# Recognition of an Asp23 family protein by a nanobody

The starting design was a 124-residue nanobody (VHH) set against a helix, a strand and neighbouring loops of its target. That target was an Asp23 family protein from Streptosporangiaceae, or possibly one domain of it. All structures and binding effects described here were computed, and none was measured.

Target sequence: MTPAGSNPETAAGTDTGPDLGAGVIAERVRGCPGVAKLSGGPFGTVATYLPGDRLTGVSVDERAVEIAIVATLDRPLPEIADEVRRAVADLVGERRVNVRIDDIMERS

Starting nanobody: QVQLVESGGSLVQPGGSLRLSCAASGRTSGILVMGWFRQAPGKEREFVAAISWSNTIKNYADSAKGRFTLSRDNTKNTVYLQMNSLKPDDTAVYYCAALIVRSWLNYEEFYHYWGQGTQVTVSS

Modelled complex:
């Protein structure tokens, strides 16, 4: 079974989080105009663990999808945020979609 | 809490110039972007210009390019919008807005703080 031993049940649950949805969400977000990349923030706090990998910039739980991005400024920021929310709308069910911007960079 | 105060709006003849100011006060250390928007009567609020705080990247709406220049004064937490060659179509209330880094965006407001607006009227 899980090698965690005496750890709380929540620790074991985090190893098996809803990572299937997070990957598709991340792919959709990366495709949005005005999104330069996903961002985990200065401490990597917005992330999803996948088998053998760590997906930065997207976190999914039962109530919300949290998305952190680095944006370009070549389009109005409200338009970028709206497009991100629309791009994932069919994947999130009843969850809230929370978006934040961690940095601005030039389009490469 | 950040407060934004716009100033410099006035009545001006076509072809004239105005300089708008937006002074930020309060807890300003987290400002990532300052932007200018405008709203004419009966129209939706529209983007005018924005400047990123840390690396001074600027962007302008097509209607502003070549006529408007955005600048900032780091020591005063103030951005300026120099508006030249003004046209009647530029008549609007101009709003300053600030986006705070690493704060979740509101669905309706997007920018975290907004000023009260300053009226610009371009008319003969």
């Amino acid at each position: 079974m899980t090698p965690a031993g005496s750890n709380p049940e929540t620790a074991a649950g985090t190893d098996t989080g809803p990572d299937l949805g997070a990957g598709v969400i991340a792919e959709r977000v990366r495709g949005c105009p005005g999104v330069a990349k996903l961002s985990g923030g200065p401490f990597g706090t917005v992330a999803t663990y996948l088998p053998g990998d760590r997906l930065t910039g997207v976190s999914v739980d039962e109530r919300a999808v949290e998305i952190a991005i680095v944006a370009t400024l070549d389009r109005p920021l409200p338009e970028i945020a709206d497009e991100v929310r629309r791009a994932v709308a069919d994947l999130v069910g009843e969850r809230r979609v929370n978006v934040r911007i961690d940095d601005i960079m030039e389009r490469s | 809490q950040v407060q934004l105060v716009e100033s410099g709006g006035s009545l001006v003849q076509p072809g004239g110039s105005l300089r708008l100011s937006c002074a930020a006060s309060g807890r300003t250390s987290g400002i990532l972007v300052m932007g200018w928007f405008r709203q004419a009567p009966g129209k939706e609020r529209e983007f005018v210009a924005a400047i990123s705080w840390s690396n001074t990247i600027k962007n302008y709406a097509d209607s502003a390019k070549g006529r408007f220049t955005l600048s900032r004064d780091n020591t005063k937490n103030t951005v300026y919008l120099q508006m030249n060659s003004l046209k009647p179509d530029d008549t609007a209330v101009y709003y300053c807005a600030a986006l705070i880094v690493r704060s979740w965006l509101n669905y309706e407001e997007f920018y975290h703080y907004w000023g009260q607006g300053t009226q610009v009227t371009v008319s003969s």

Residues are numbered sequentially along each chain, without an antibody numbering scheme. The binder's CDR3 ran beside the target strand from Val97 to Ile101, making backbone hydrogen bonds, and laid aromatic side chains against the helical residues Pro78, Ala81, Asp82 and Arg85. CDR1 and CDR2 gathered around target Leu73 and Ile104, while framework Phe37 and Phe47 met target Pro78 and Pro76, respectively. Each candidate carried substitutions in the best binder so far, the incumbent, and was compared with it.

1. The binder with p.Leu99Phe was predicted to underperform the incumbent by a wide margin. Leu99, in CDR3, had rested against target Ile101, an aliphatic pairing, but the candidate could not be placed reliably on the target. Phenylalanine preserved hydrophobicity, so its larger, flat ring was the likely difficulty.

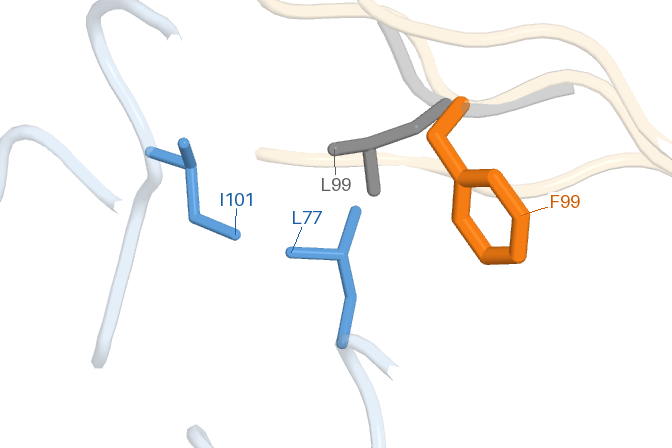
p.Leu99Phe is overlaid on the earlier pose near target Leu77 and Ile101, with the old side chain gray, the new one orange and target residues blue. The close-ups each come from a single predicted structure, whose polar contacts are dashed; only those that persist from model to model count as bonds in the text.

2. The p.Asn55Ser form was predicted to grip the target less tightly. Asn55, in CDR2, had hydrogen-bonded to the backbone of target Ile104, whereas the shorter serine only grazed that residue. A new contact between binder Trp104 and target Val46 apparently did not make up for the lost bond.

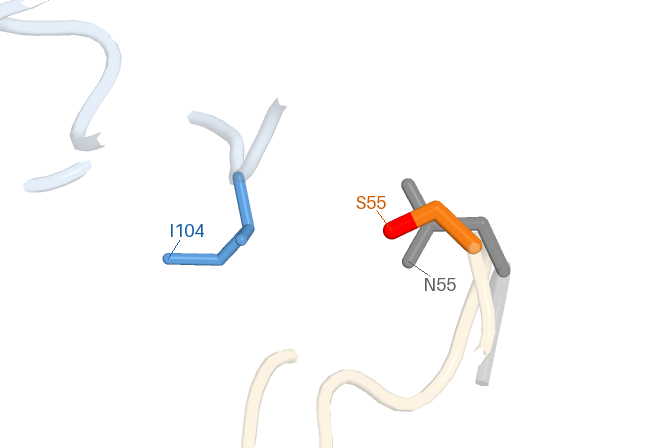
p.Asn55Ser is shown beside target Ile104.

3. In the model, p.Arg102Pro + p.Asn106Asp rendered the binder far less potent, leaving no dependable pose. In CDR3, Arg102 had touched target Pro42 and Asp102 and shared a backbone hydrogen bond with Ile101; Asn106 had merely brushed target Arg85. Proline lacks an amide hydrogen and restricts the backbone, which could have disrupted the pairing, although the aspartate's effect was not separated.

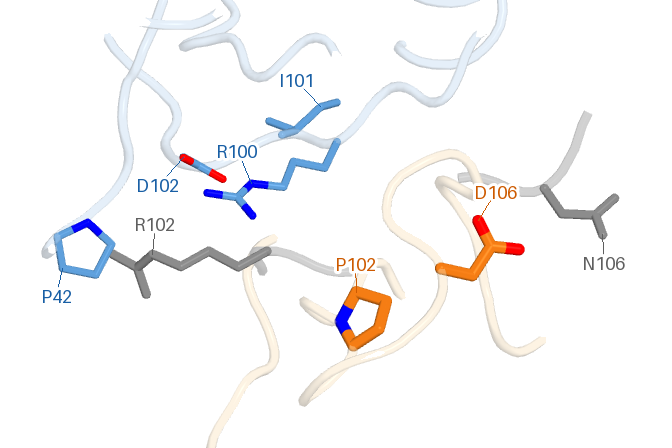
p.Arg102Pro + p.Asn106Asp is overlaid on the earlier pose near target Pro42, Arg100, Ile101 and Asp102.

4. The effect of p.Leu32Ile on predicted target engagement was a large reduction. Leu32, in CDR1, had nestled against target Ile101, Asp103 and Ile104, and its isomer gave no trustworthy complex. Isoleucine branches closer to the backbone, so this site appeared to discriminate by shape among side chains of equal size.

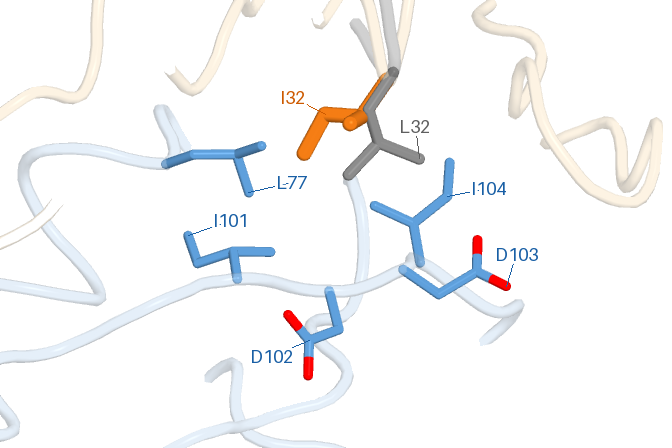
p.Leu32Ile is shown with target Leu77 and Ile101 through Ile104.

5. The binder with p.Val33Ile + p.Val101His fell far short of the incumbent in predicted binding, and its position was uncertain. Val33, in CDR1, had sat among target Leu73, Leu77 and Ile104, while Val101, in CDR3, had adjoined target Asp102. Both replacements added bulk and either might have crowded the interface.

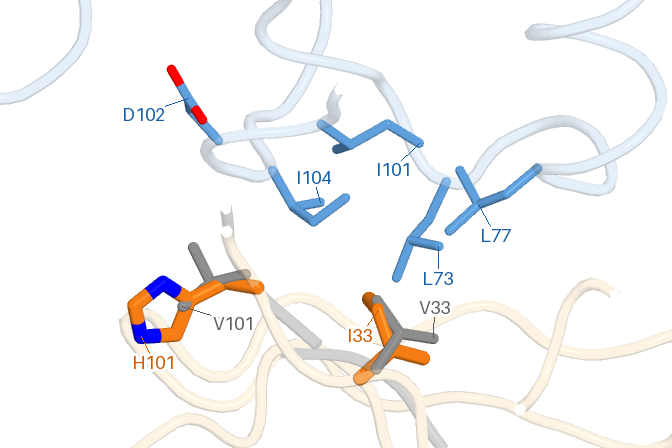
p.Val33Ile + p.Val101His is shown with target Leu73, Leu77, Ile101, Asp102 and Ile104.

6. The p.Val33Tyr + p.Asn59His form was computed to hold the target much less tightly, with no credible arrangement. Tyrosine brought a large ring to the aliphatic cluster around binder Val33. Histidine replaced a CDR2 amide that had hydrogen-bonded to the backbone of target Leu73 and Asp74. Crowding or altered bond geometry could have been responsible.

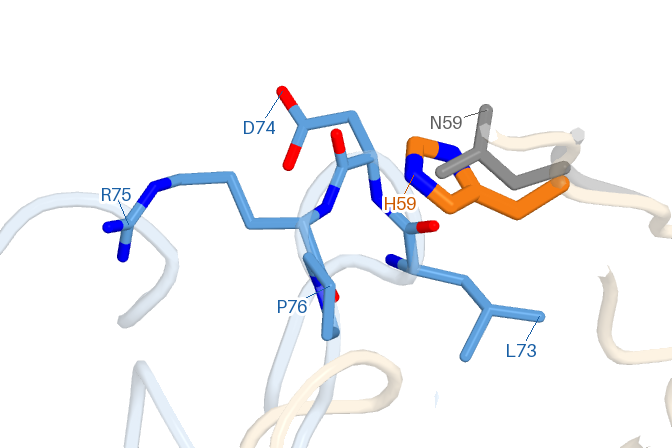
p.Asn59His is overlaid on the earlier pose near target Leu73 through Pro76.

7. Introducing p.Asn106Gln made the binder less potent in the prediction. Both amides lay only at the fringe of target Arg85, so local contacts did not explain the result. Elsewhere, binder Trp104 gained target Val46, but binder Val33 lost target Leu73, and binder Arg102 lost its contact with target Asp102 and its backbone bond to Ile101. The longer side chain may have shifted CDR3.

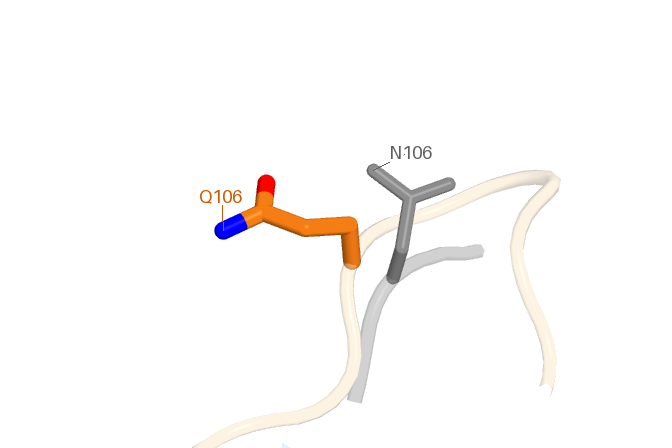
p.Asn106Gln is shown with no target residue close enough to be drawn.

8. With p.Leu32Ile + p.Phe110His, modelled engagement dropped sharply and no pose was convincing. Phe110, in CDR3, had covered target Pro78, Ala81 and Asp82, a patch for which histidine offered a smaller, more polar ring. Because p.Leu32Ile had been very damaging alone, the result said little about the histidine.

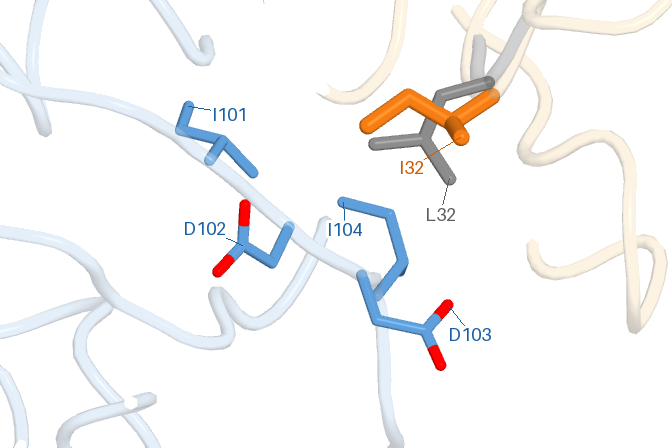
p.Leu32Ile is shown with target Ile101 through Ile104.

9. The binder with p.Ile51Leu + p.Leu99Ala was expected to perform far below the incumbent, and its placement was unresolved. Ile51, in CDR2, had hardly reached target Leu73, whereas Leu99 had lain directly against target Ile101. Alanine may have left a gap there. Together with the phenylalanine result, this suggested a narrow size preference, though the change at binder position 51 could also have contributed.

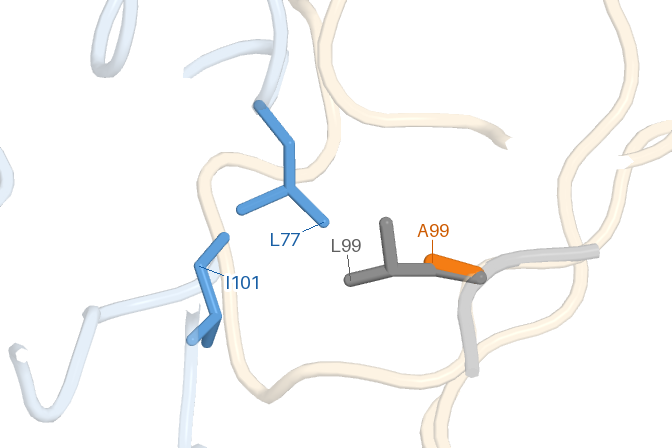
p.Leu99Ala is overlaid on the earlier pose near target Leu77 and Ile101.

10. The p.Val33Asp + p.Phe110Tyr form had a much weaker predicted grip and no reliable binding mode. Aspartate put a charge where valine had met target Leu73, Leu77 and Ile104, and burying a carboxylate among hydrocarbons is costly. That seemed the likelier cause, but the hydroxyl added to the ring facing the target helix was not tested separately.

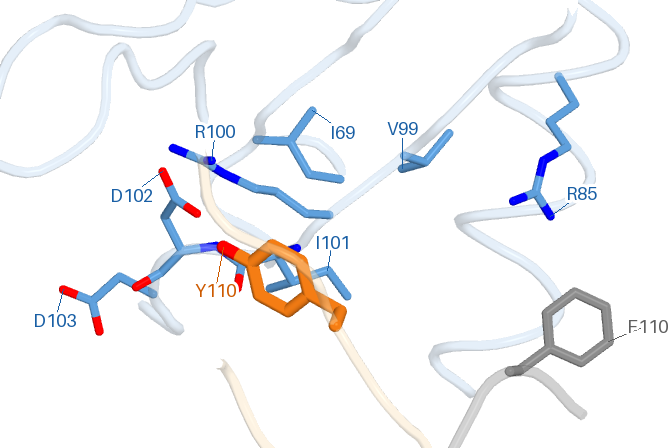
p.Phe110Tyr is overlaid on the earlier pose, with target residues including Arg85 and Val99 through Asp103.

11. By computation, p.Asn59Asp + p.Arg102Lys left the binder far less potent and without a settled pose. Unlike Asn59, aspartate could not donate a side-chain hydrogen bond to the target backbone, and it brought negative charge near target Asp74. Lysine kept the charge of binder Arg102 but lacked its broad guanidinium group near target Pro42 and Asp102. Either change might have mattered.

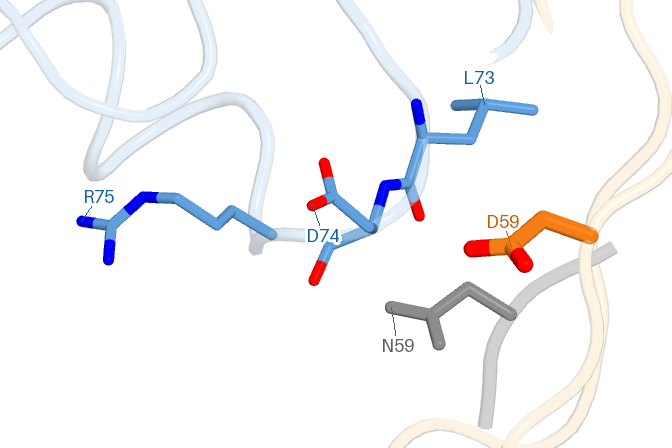
p.Asn59Asp is shown with target Leu73, Asp74 and Arg75.

12. The predicted effect of p.Val33Phe was a steep loss of engagement, with no well-defined complex. This candidate isolated position 33, where valine had fitted among target Leu73, Leu77 and Ile104. The ring was probably too large. A preference for a small nonpolar residue was also consistent with the paired candidates carrying isoleucine, tyrosine or aspartate there.

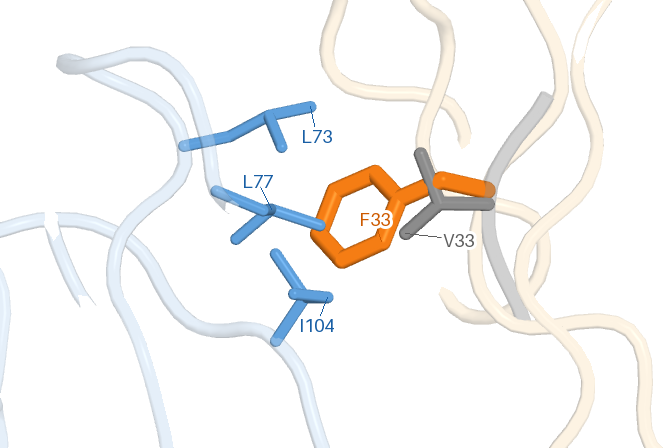
p.Val33Phe is overlaid on the earlier pose near target Leu73, Leu77 and Ile104.

13. The binder with p.Leu105Val + p.Tyr107Trp was predicted to outbind the incumbent. In CDR3, Val105 kept the backbone bond and contact with target Val99 but gave up Ile101. Trp107 retained tyrosine's contact with target Arg85 and its hydrogen bond to the Val97 backbone, while also reaching Ala81 and Val99. The broader indole plausibly filled the space between helix and strand, though neither substitution was isolated. Binder Leu32 gained target Asp102, while binder Val33 and Arg102 lost the same interactions as in candidate 7, so those losses alone did not dictate the outcome. This candidate became the incumbent.

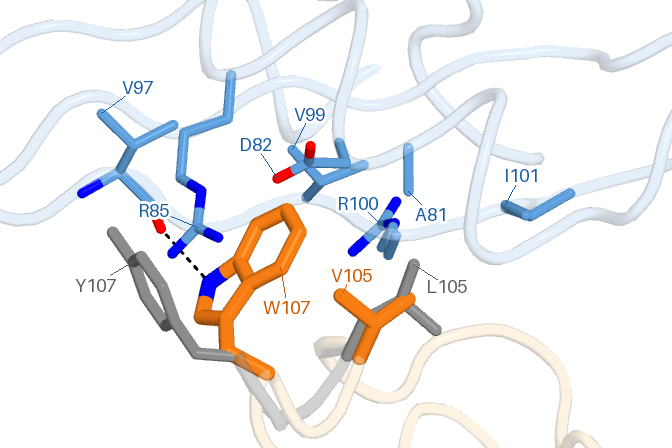
p.Leu105Val + p.Tyr107Trp is shown with target residues including Ala81, Arg85, Val97, Val99 and Ile101.

14. The p.Ser103Arg form was modelled as gripping the target more tightly than the new incumbent. Like serine, this CDR3 arginine only skirted target Val99 and Arg100, so direct contact did not account for the gain. However, neighbouring binder Arg102 recovered its backbone bond to target Ile101 and its contact with Asp102, which binder Leu32 relinquished. The benefit may have come through loop conformation. The substitution was carried forward with the previous pair.

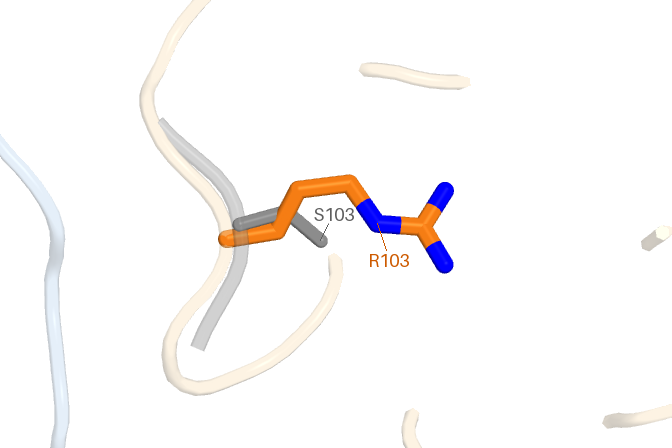
p.Ser103Arg is shown with no target residue near enough to be drawn.

15. Adding p.Ala50Arg + p.Ser52Arg greatly lowered predicted potency, and the binder could not be positioned with confidence. The small CDR2 residues Ala50 and Ser52 had sat against target Leu73 and Ile104, respectively. Long, charged side chains probably suited these close hydrophobic contacts poorly, despite acidic target residues nearby, but their individual effects were unknown.

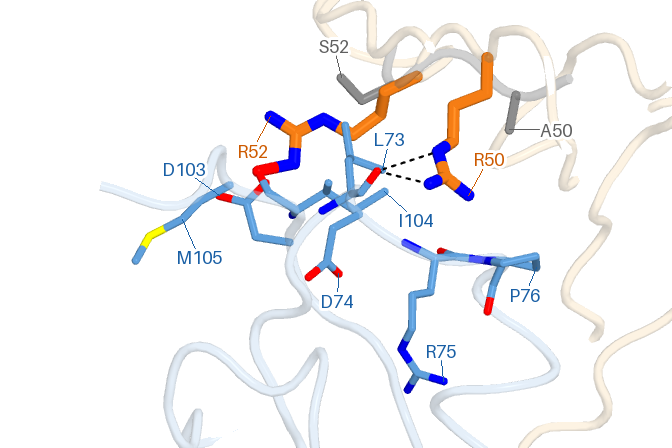
p.Ala50Arg + p.Ser52Arg is shown with target Leu73 through Pro76 and Asp103 through Met105.

16. For p.Val101Thr + p.Trp107Tyr, computed engagement was greatly reduced and no pose was secure. Threonine made the valine site beside target Asp102 more polar, while tyrosine removed the indole that had reached target Ala81 and Val99. Tyr107 had been compatible with the starting pose, which cast suspicion on the threonine or on the combination with the substitutions already adopted.

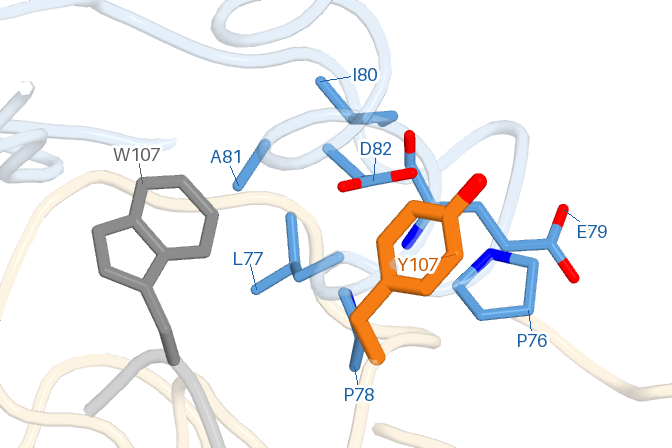
p.Trp107Tyr is overlaid on the earlier pose near target Pro76 through Asp82.

17. The binder with p.Leu99Trp + p.Val105Ile trailed the incumbent badly in predicted binding and gave no reliable complex. Tryptophan introduced a bulky ring where leucine had met target Ile101, and isoleucine enlarged the residue paired with target Val99. The earlier phenylalanine result pointed to crowding at binder position 99, without clearing the isoleucine.

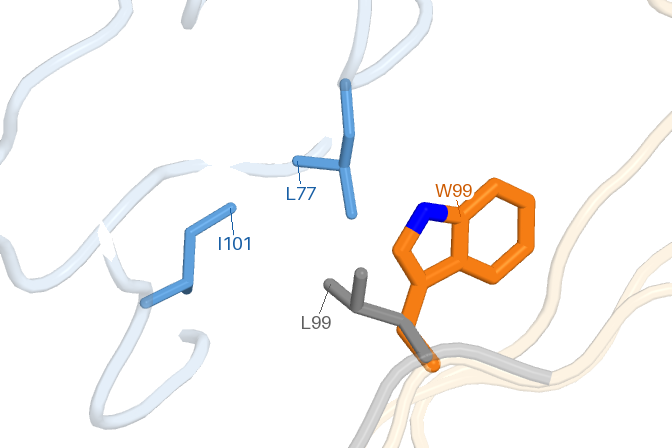
p.Leu99Trp is overlaid on the earlier pose near target Leu77 and Ile101.

The best design was candidate 14, carrying p.Ser103Arg + p.Leu105Val + p.Tyr107Trp. It was predicted to bind far better than the starting nanobody, and its interface was modelled with confidence.

Final nanobody: QVQLVESGGSLVQPGGSLRLSCAASGRTSGILVMGWFRQAPGKEREFVAAISWSNTIKNYADSAKGRFTLSRDNTKNTVYLQMNSLKPDDTAVYYCAALIVRRWVNWEEFYHYWGQGTQVTVSS

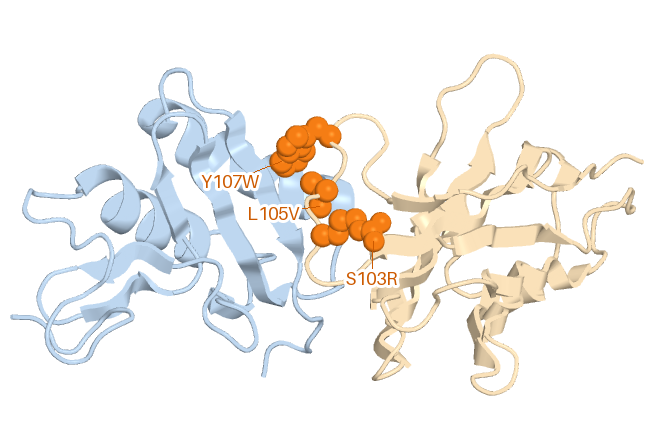
The final complex is shown with the target pale blue, the binder pale orange and the side chains that differ from the start as orange spheres.

Overall, the predictions favored a CDR3 paired with the target strand through the backbones of binder Arg102 and Val105, which bonded to target Ile101 and Val99. Aromatic residues flanked this pairing: binder Trp104 lay across target Val46, Glu66 and Asn98 through Arg100, Trp107 spanned strand and helix, and Phe110 and Tyr111 covered the helix around target Pro78. Tryptophan at binder position 107 was favored together with valine at 105, and arginine at 103 appeared to help indirectly.

Around target Leu73, Leu77, Ile101 and Ile104, the predictions favored closely fitted aliphatic side chains, namely binder Leu32, Val33 and Leu99, with small residues at 50 and 52. Binder Asn55 and Asn59 supplied amides to the target's loop backbone. The clearest changes to avoid were aromatic rings at binder positions 33 and 99, isoleucine at 32, serine at 55 and glutamine at 106. Paired substitutions argued more tentatively against charge at 33, 50, 52 or 59, polar residues at 101 and proline at 102.